# Helix against helix: a minibinder for a Bacillota catalase

A tryptophan stood out on the target surface, its broad ring flanked by leucine and methionine, with charged residues farther along the helices. The target was a catalase from Bacillota, possibly a single domain of it, and its partner was a three-helix minibinder of 79 residues. Nothing here rests on binding measurements; structures and outcomes alike were predicted.

Target sequence: MPWTATYIQAKGDPLADLYEDIAAEEKARATYQWLIDMTDDVDLQDSLKFLREREIVHALRFKESVQIIIDEREQKRVF

Starting binder: DFISSAKRIAAKGSDSSEMARQAAYVVRYFRENRSKVNARVARRGEPASALDMKLRRILRMFARFVSREDAAEIERLIQ

Predicted structure:
């Protein structure tokens, strides 16, 4: 169970780890946009946009990994 | 092992070394220009700590996905 002891096992659950990673990537994208809005320096904005685009790719890959794990667990439950 | 593979796939998809360098550049820029940026933050009605919180989030996120050498540099920066 994901909650089996909020105490000990929560950090060992790979789905929980991946959802934390997805949330961190989504917060990072919002953070980069916030920083873009706080500067007029085009070169800095370009660096922030690069970082923002990479977070979109990272979040997508983490979501794919979540689906792989979910599909594997659904297969086990069918049998 | 299945879960380890999913995490390695997600991590392998990042340009972690270049992303860490860009993140360090961004953090240094905003730290060196803090007073200008904080004036704009204040005009938007946001808390005075908002910039530092955003920068800390970026640095923590990159510490999870970069090489040991880049992680050490990032950890110095989040001090």
């Amino acid at each position: 169970m994901p909650w089996t002891a909020t105490y000990i096992q929560a950090k060992g659950d790979p789905l929980a780890d991946l959802y934390e990673d997805i949330a961190a990537e989504e917060k990072a994208r919002a953070t980069y946009q916030w920083l873009i809005d706080m500067t007029d320096d085009v070169d800095l904005q370009d660096s922030l946009k690069f970082l923002r685009e990479r977070e979109i790719v990272h979040a997508l890959r983490f979501k794919e990994s979540v689906q792989i794990i979910i599909d594997e667990r659904e297969q086990k439950r069918v049998f | 092992d299945f879960i380890s593979s999913a995490k390695r796939i997600a991590a392998k998809g990042s340009d972690s070394s270049e992303m860490a360098r860009q993140a360090a550049y961004v953090v240094r820029y905003f730290r060196e220009n803090r007073s200008k940026v904080n004036a704009r933050v204040a005009r938007r009605g946001e808390p005075a700590s908002a910039l530092d919180m955003k920068l800390r989030r970026i640095l923590r996120m990159f510490a999870r996905f970069v090489s040991r050498e880049d992680a050490a540099e990032i950890e110095r920066l989040i001090q």

Each mutant was built on, and compared with, the best design so far, called the template. All mutations were in the binder.

## The rim and the first loop

F65Y added a hydroxyl to a helix 3 phenylalanine that rested against target F62. In terms of predicted binding, it was neither a gain nor a loss, and the template stayed. The tyrosine lay against target E25 instead, perhaps exchanging one contact for another of similar worth.

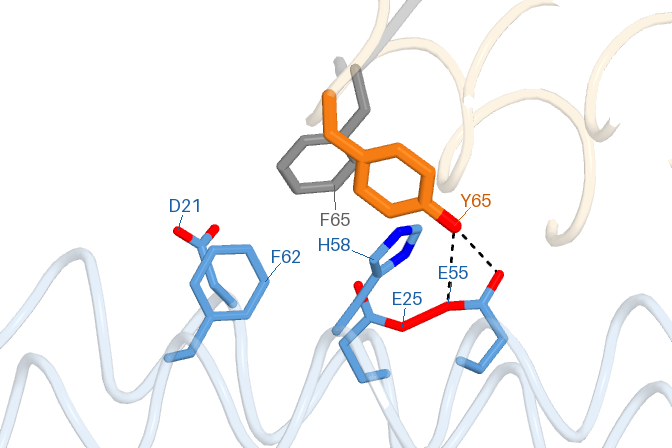
F65Y with target D21, E25, E55, H58 and F62, showing the old side chain in gray, the new in orange and target residues in blue. These views use one predicted model apiece and draw its polar contacts as dashes; only those that persist from model to model count as bonds in the text.

S14D replaced a loop serine that had no lasting contact with the target. Scoring suggested better binding, and D14 entered the template. The aspartate formed a salt bridge with target R54 and a hydrogen bond with target H58, while binder D15 lost its own bridge to that arginine. Position 14 probably offered a better place from which to engage both residues.

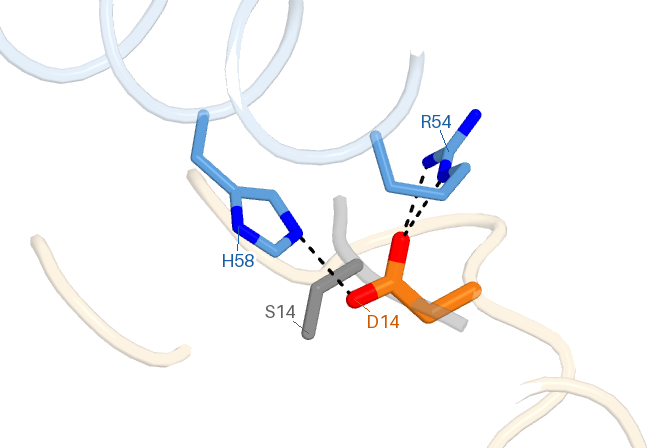
S14D beside target R54 and H58.

## Helix 2 and the target's leucines

Y25H put a smaller ring in place of a tyrosine lying on target L44 and S47. Afterward, the binder was predicted to hold on about as tightly as the template, which was retained. Histidine touched target D43 and L44 and hydrogen-bonded to S47, apparently an adequate substitute.

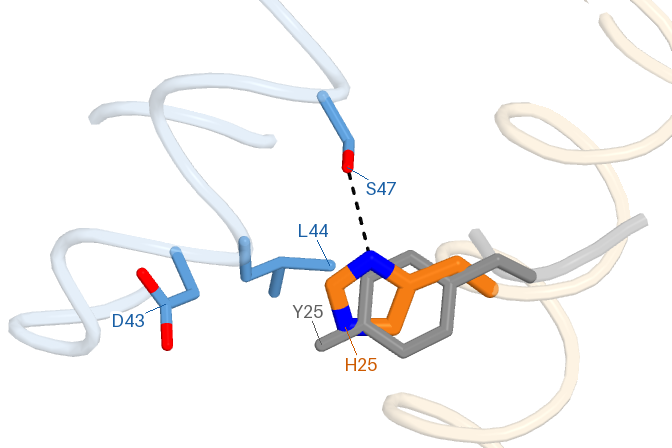
Y25H with target D43, L44 and S47.

F30K exchanged a phenylalanine nestled among target L35, L44 and L48 for lysine. For predicted binding, this was a large step backward, and it was dropped. The mutant could not be placed reliably on the target, so its contacts were unknown. A charged side chain was presumably a poor replacement for a ring among leucines.

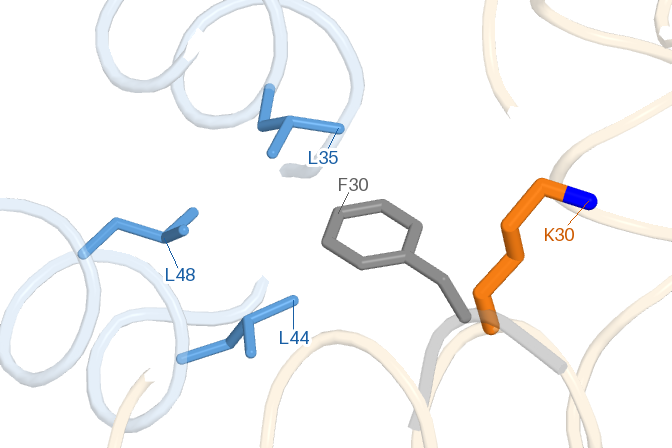
F30K laid onto the template's pose, with target L35, L44 and L48.

A23M lengthened an alanine that only grazed target L51. Scoring pointed to better binding, so M23 was carried forward. Methionine settled against that leucine, probably filling space that the methyl group had left open.

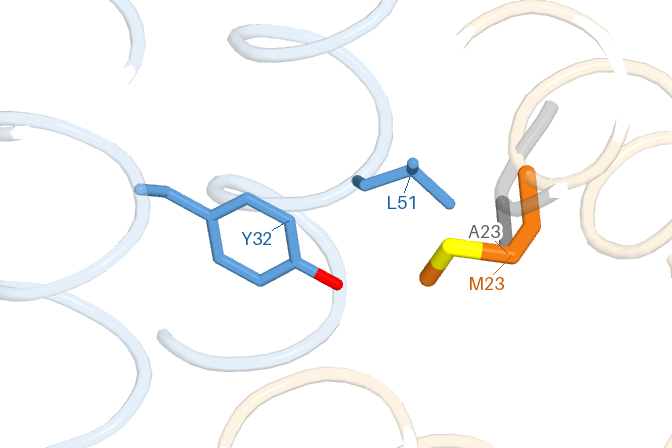
A23M near target Y32 and L51.

M23H then replaced that methionine, which lay against target L51. The modelled binder held on about as tightly as before, and M23 stayed. Histidine kept the leucine contact and hydrogen-bonded to target Y32, suggesting that reach mattered more here than a purely nonpolar character.

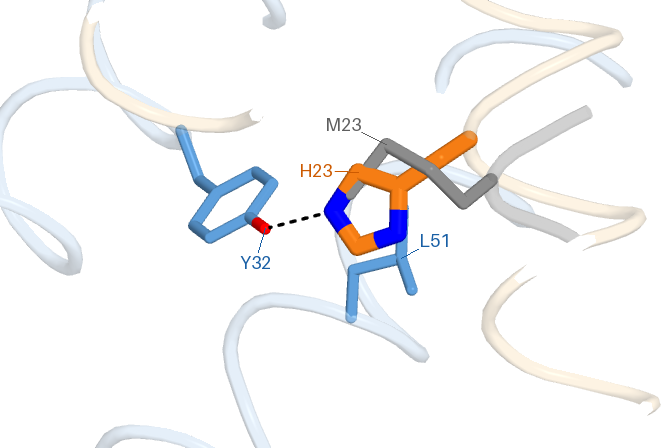
M23H with target Y32 and L51.

## The two ends of the interface

F2G+L55V removed a helix 1 ring that touched target P14, L18 and I69, and shortened a helix 3 leucine that met target L35. In predicted binding, the pair was neither a gain nor a loss, and was not kept. Glycine made no stable contact and valine only brushed target L35, but binder K54 now leaned on that leucine, possibly compensating.

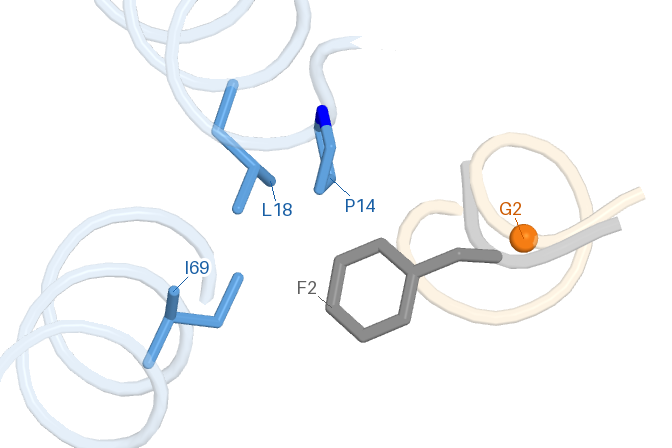
F2G with target P14, L18 and I69.

E46A trimmed a loop glutamate that lay against target W34 and hydrogen-bonded to it. Scoring suggested unchanged binding, leaving the template as it was. Alanine hardly reached the tryptophan. The lost hydrogen bond may have been worth little, as often happens where water can take its place.

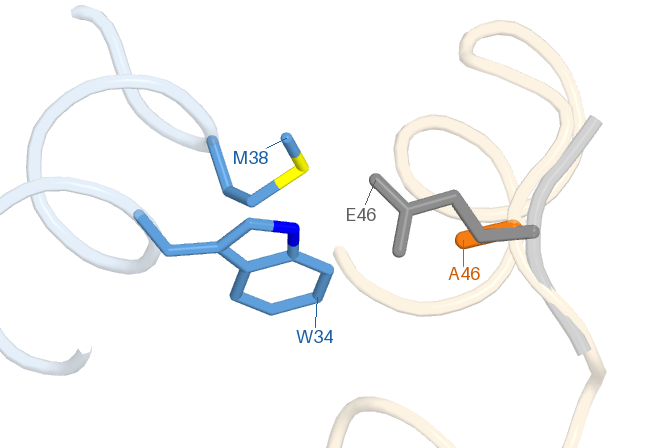
E46A beside target W34 and M38.

Y25K+F65Y changed the tyrosine on target L44 and S47 together with the phenylalanine that now touched target E25, H58 and F62. After these mutations, the binder was expected to grip more tightly, and both joined the template. K25 made only glancing contact, while Y65 lay against target E25 and H58 and hydrogen-bonded to the glutamate. That bond may have helped, but F65Y alone had been neutral on an earlier template and Y25K was not tried alone, so neither could take the credit.

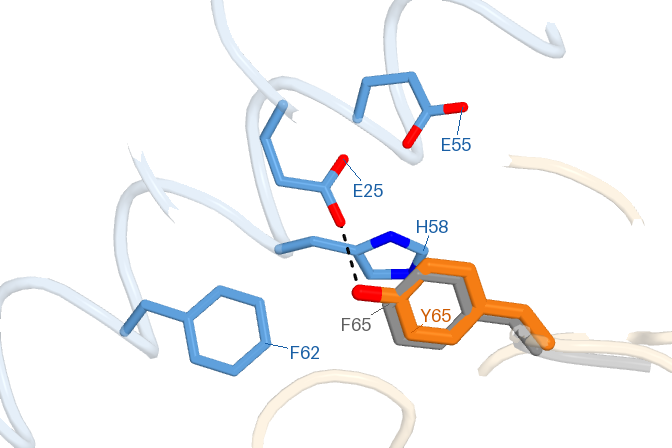
F65Y among target E25, E55, H58 and F62.

F2E+G13W altered the phenylalanine, by now resting on target I68 and I69, and a loop glycine that skimmed target R54. In terms of predicted binding, the pair was a step backward and was set aside. W13 reached target V57 and R61, but E2 sat near the like-charged target E72, and binder A10 and K12 lost their backbone hydrogen bonds to target R61. Charge repulsion, a disturbed loop or both could have been responsible.

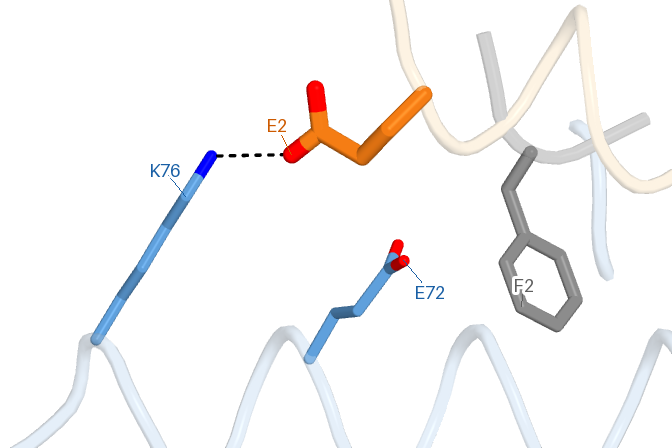
F2E with target E72 and K76, the old binder laid onto the new pose.

A11D+Y65S replaced a helix 1 alanine lightly touching target H58 and R61, and the tyrosine bonded to target E25. Scoring suggested much poorer binding, and neither mutation was kept. D11 found no steady partner, and the serine scarcely reached target H58. Binder D14 also lost its bonds to target R54 and H58, so the disturbance seemed to spread, though it could not be assigned to either mutation.

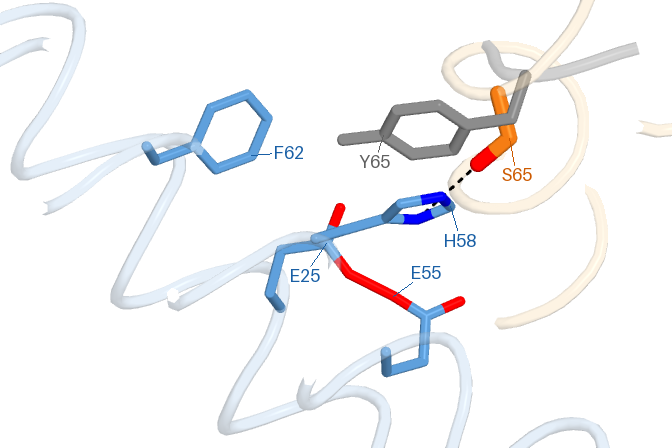
Y65S with target E25, E55, H58 and F62.

## Charged side chains around the edge

R40K changed a helix 2 arginine that lay on target M38 and formed a salt bridge with target D40. The binder was predicted to hold on about as tightly, so R40 remained. Lysine kept the methionine contact and hydrogen-bonded to the backbone of target D37, apparently an even trade.

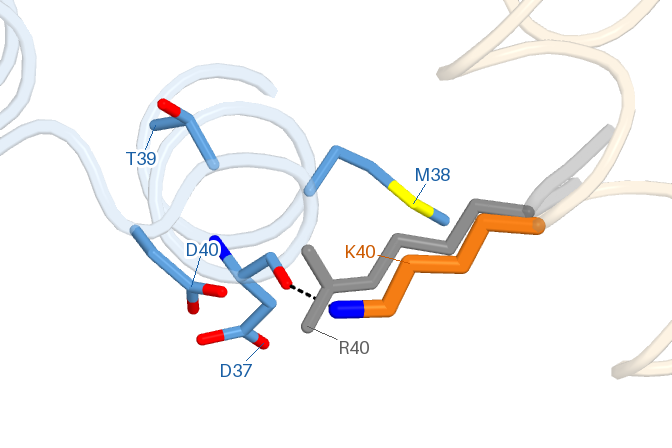
R40K beside target D37, M38, T39 and D40.

R44E+R57L replaced two arginines, the first on target M38 and the second on target T31 and the like-charged K27. Predicted binding neither rose nor fell, and the template stood. E44 still met target M38, and L57 covered target K27, A28 and T31. Any relief from repulsion may have been offset elsewhere, as binder Y29 lost its hydrogen bond to target T39.

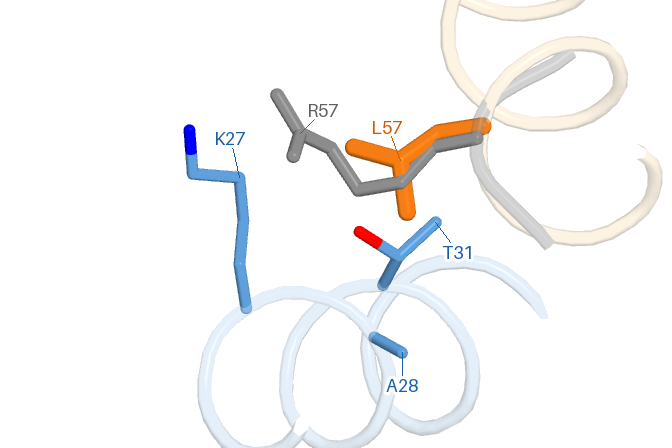
R57L with target K27, A28 and T31.

K12R swapped a loop lysine whose backbone hydrogen-bonded to target R61. Scoring indicated unchanged binding, and K12 stayed. Arginine made the same bond, which was reasonable for a contact that did not use the binder's side chain.

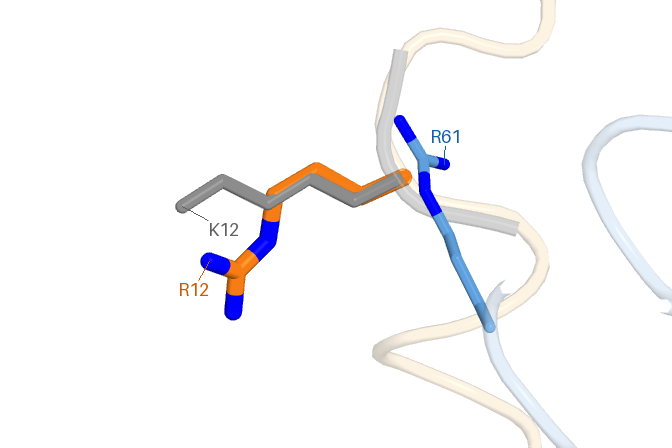
K12R near target R61.

## The central face and its border

L55R+I58L changed two helix 3 neighbours: the leucine on target L35, and an isoleucine spanning target T31, Y32 and L35. Afterward, the modelled binder held on far more loosely, and the pair was discarded. L58 kept the isoleucine's partners, whereas R55 had no stable contact. This cast suspicion on the charge at position 55, although the pair alone could not prove it.

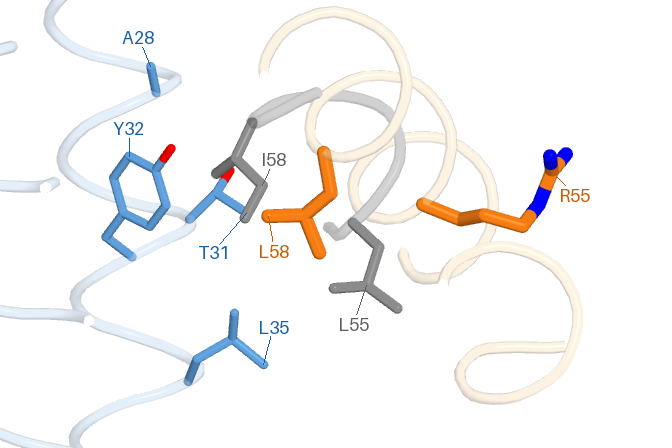
L55R+I58L with target A28, T31, Y32 and L35.

R40L removed the charge from the arginine that touched target M38 and paired with target D40. In computed binding it was neither a gain nor a loss, and it was not adopted. Leucine only brushed the methionine, but binder K36 took up a salt bridge with target D40, plausibly covering for the arginine.

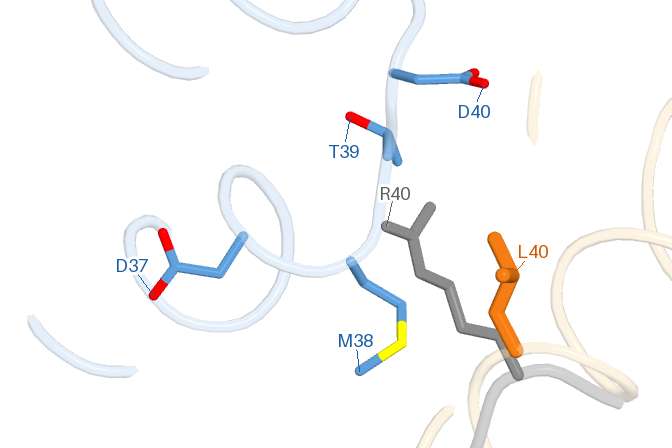
R40L near target D37, M38, T39 and D40.

R44A+L55E shortened the arginine on target M38 and put an acid in place of the leucine on target L35. Scoring suggested far poorer binding, so the template was retained. A44 still touched the methionine, while E55 had no lasting partner. Position 44 had already accepted glutamate in another pair, making a charge beside target L35 the likelier cause.

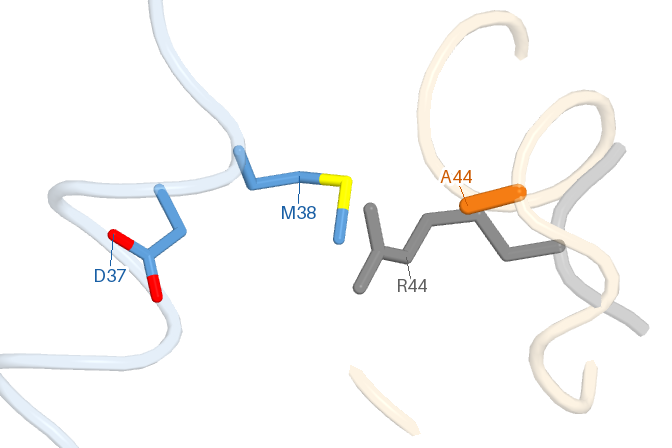
R44A with target D37 and M38.

Q22Y enlarged a helix 2 glutamine that hydrogen-bonded to target S47 and fitted against target F50 and L51. After this mutation, the binder was predicted to hold on much more loosely, and Q22 stayed. Tyrosine still bonded to the serine, but the whole binder shifted, and its A10 and K12 lost their backbone bonds to target R61. The ring was probably too bulky for the original arrangement.

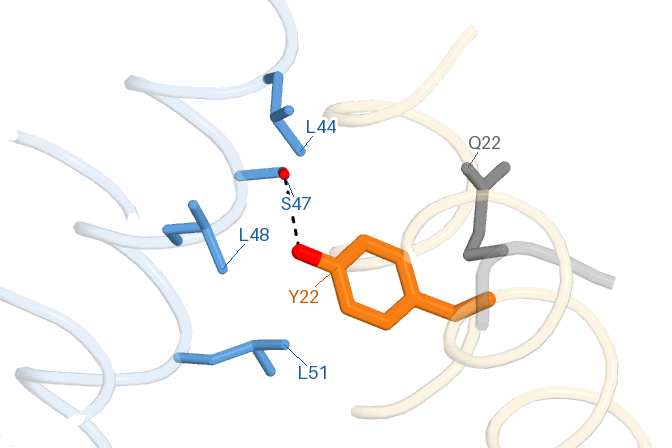
Q22Y with target L44, S47, L48 and L51, the old binder laid onto the new pose.

I58L, now alone, reshaped the isoleucine on target T31, Y32 and L35. In predicted binding it was level with the template and was not carried forward. Leucine touched target A28, T31 and Y32, a similar footprint. This tolerance pointed to L55R as the main source of the large loss in L55R+I58L.

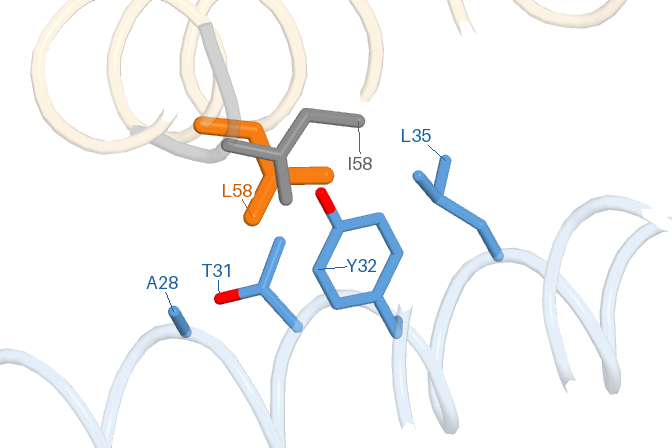
I58L with target A28, T31, Y32 and L35.

## The whole interface

The best design carried S14D+A23M+Y25K+F65Y and was predicted to bind far better than the start, with a confidently modelled interface.

Final binder: DFISSAKRIAAKGDDSSEMARQMAKVVRYFRENRSKVNARVARRGEPASALDMKLRRILRMFARYVSREDAAEIERLIQ

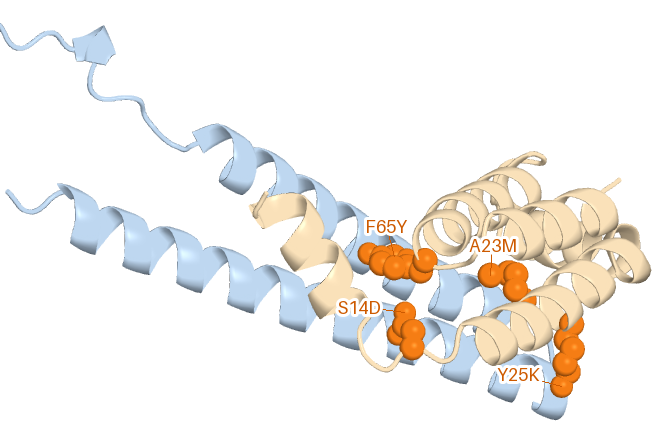
The final complex, with the target in pale blue, the binder in pale orange and side chains that differ from the start as orange spheres.

The predictions favored a nonpolar centre: binder F30 against target L35 and L44, leucine at 55, and isoleucine or leucine at 58. Position 23 did better with enough reach to meet target L51, supplied by methionine or histidine, while glutamine at 22 fitted beside target S47. Toward one end, they favored aspartate at 14, facing target R54 and H58, and an aromatic ring at 65, with tyrosine preferred in combination with K25. Binder positions 12, 40 and 46 were forgiving, even where a hydrogen bond to target W34 was lost.

The changes to avoid, on these predictions, were lysine at 30, a bulky ring at 22 and, most likely, either charge at 55. The pairs F2E+G13W and A11D+Y65S also argued for preserving the binder's hydrogen bonds to target H58 and R61.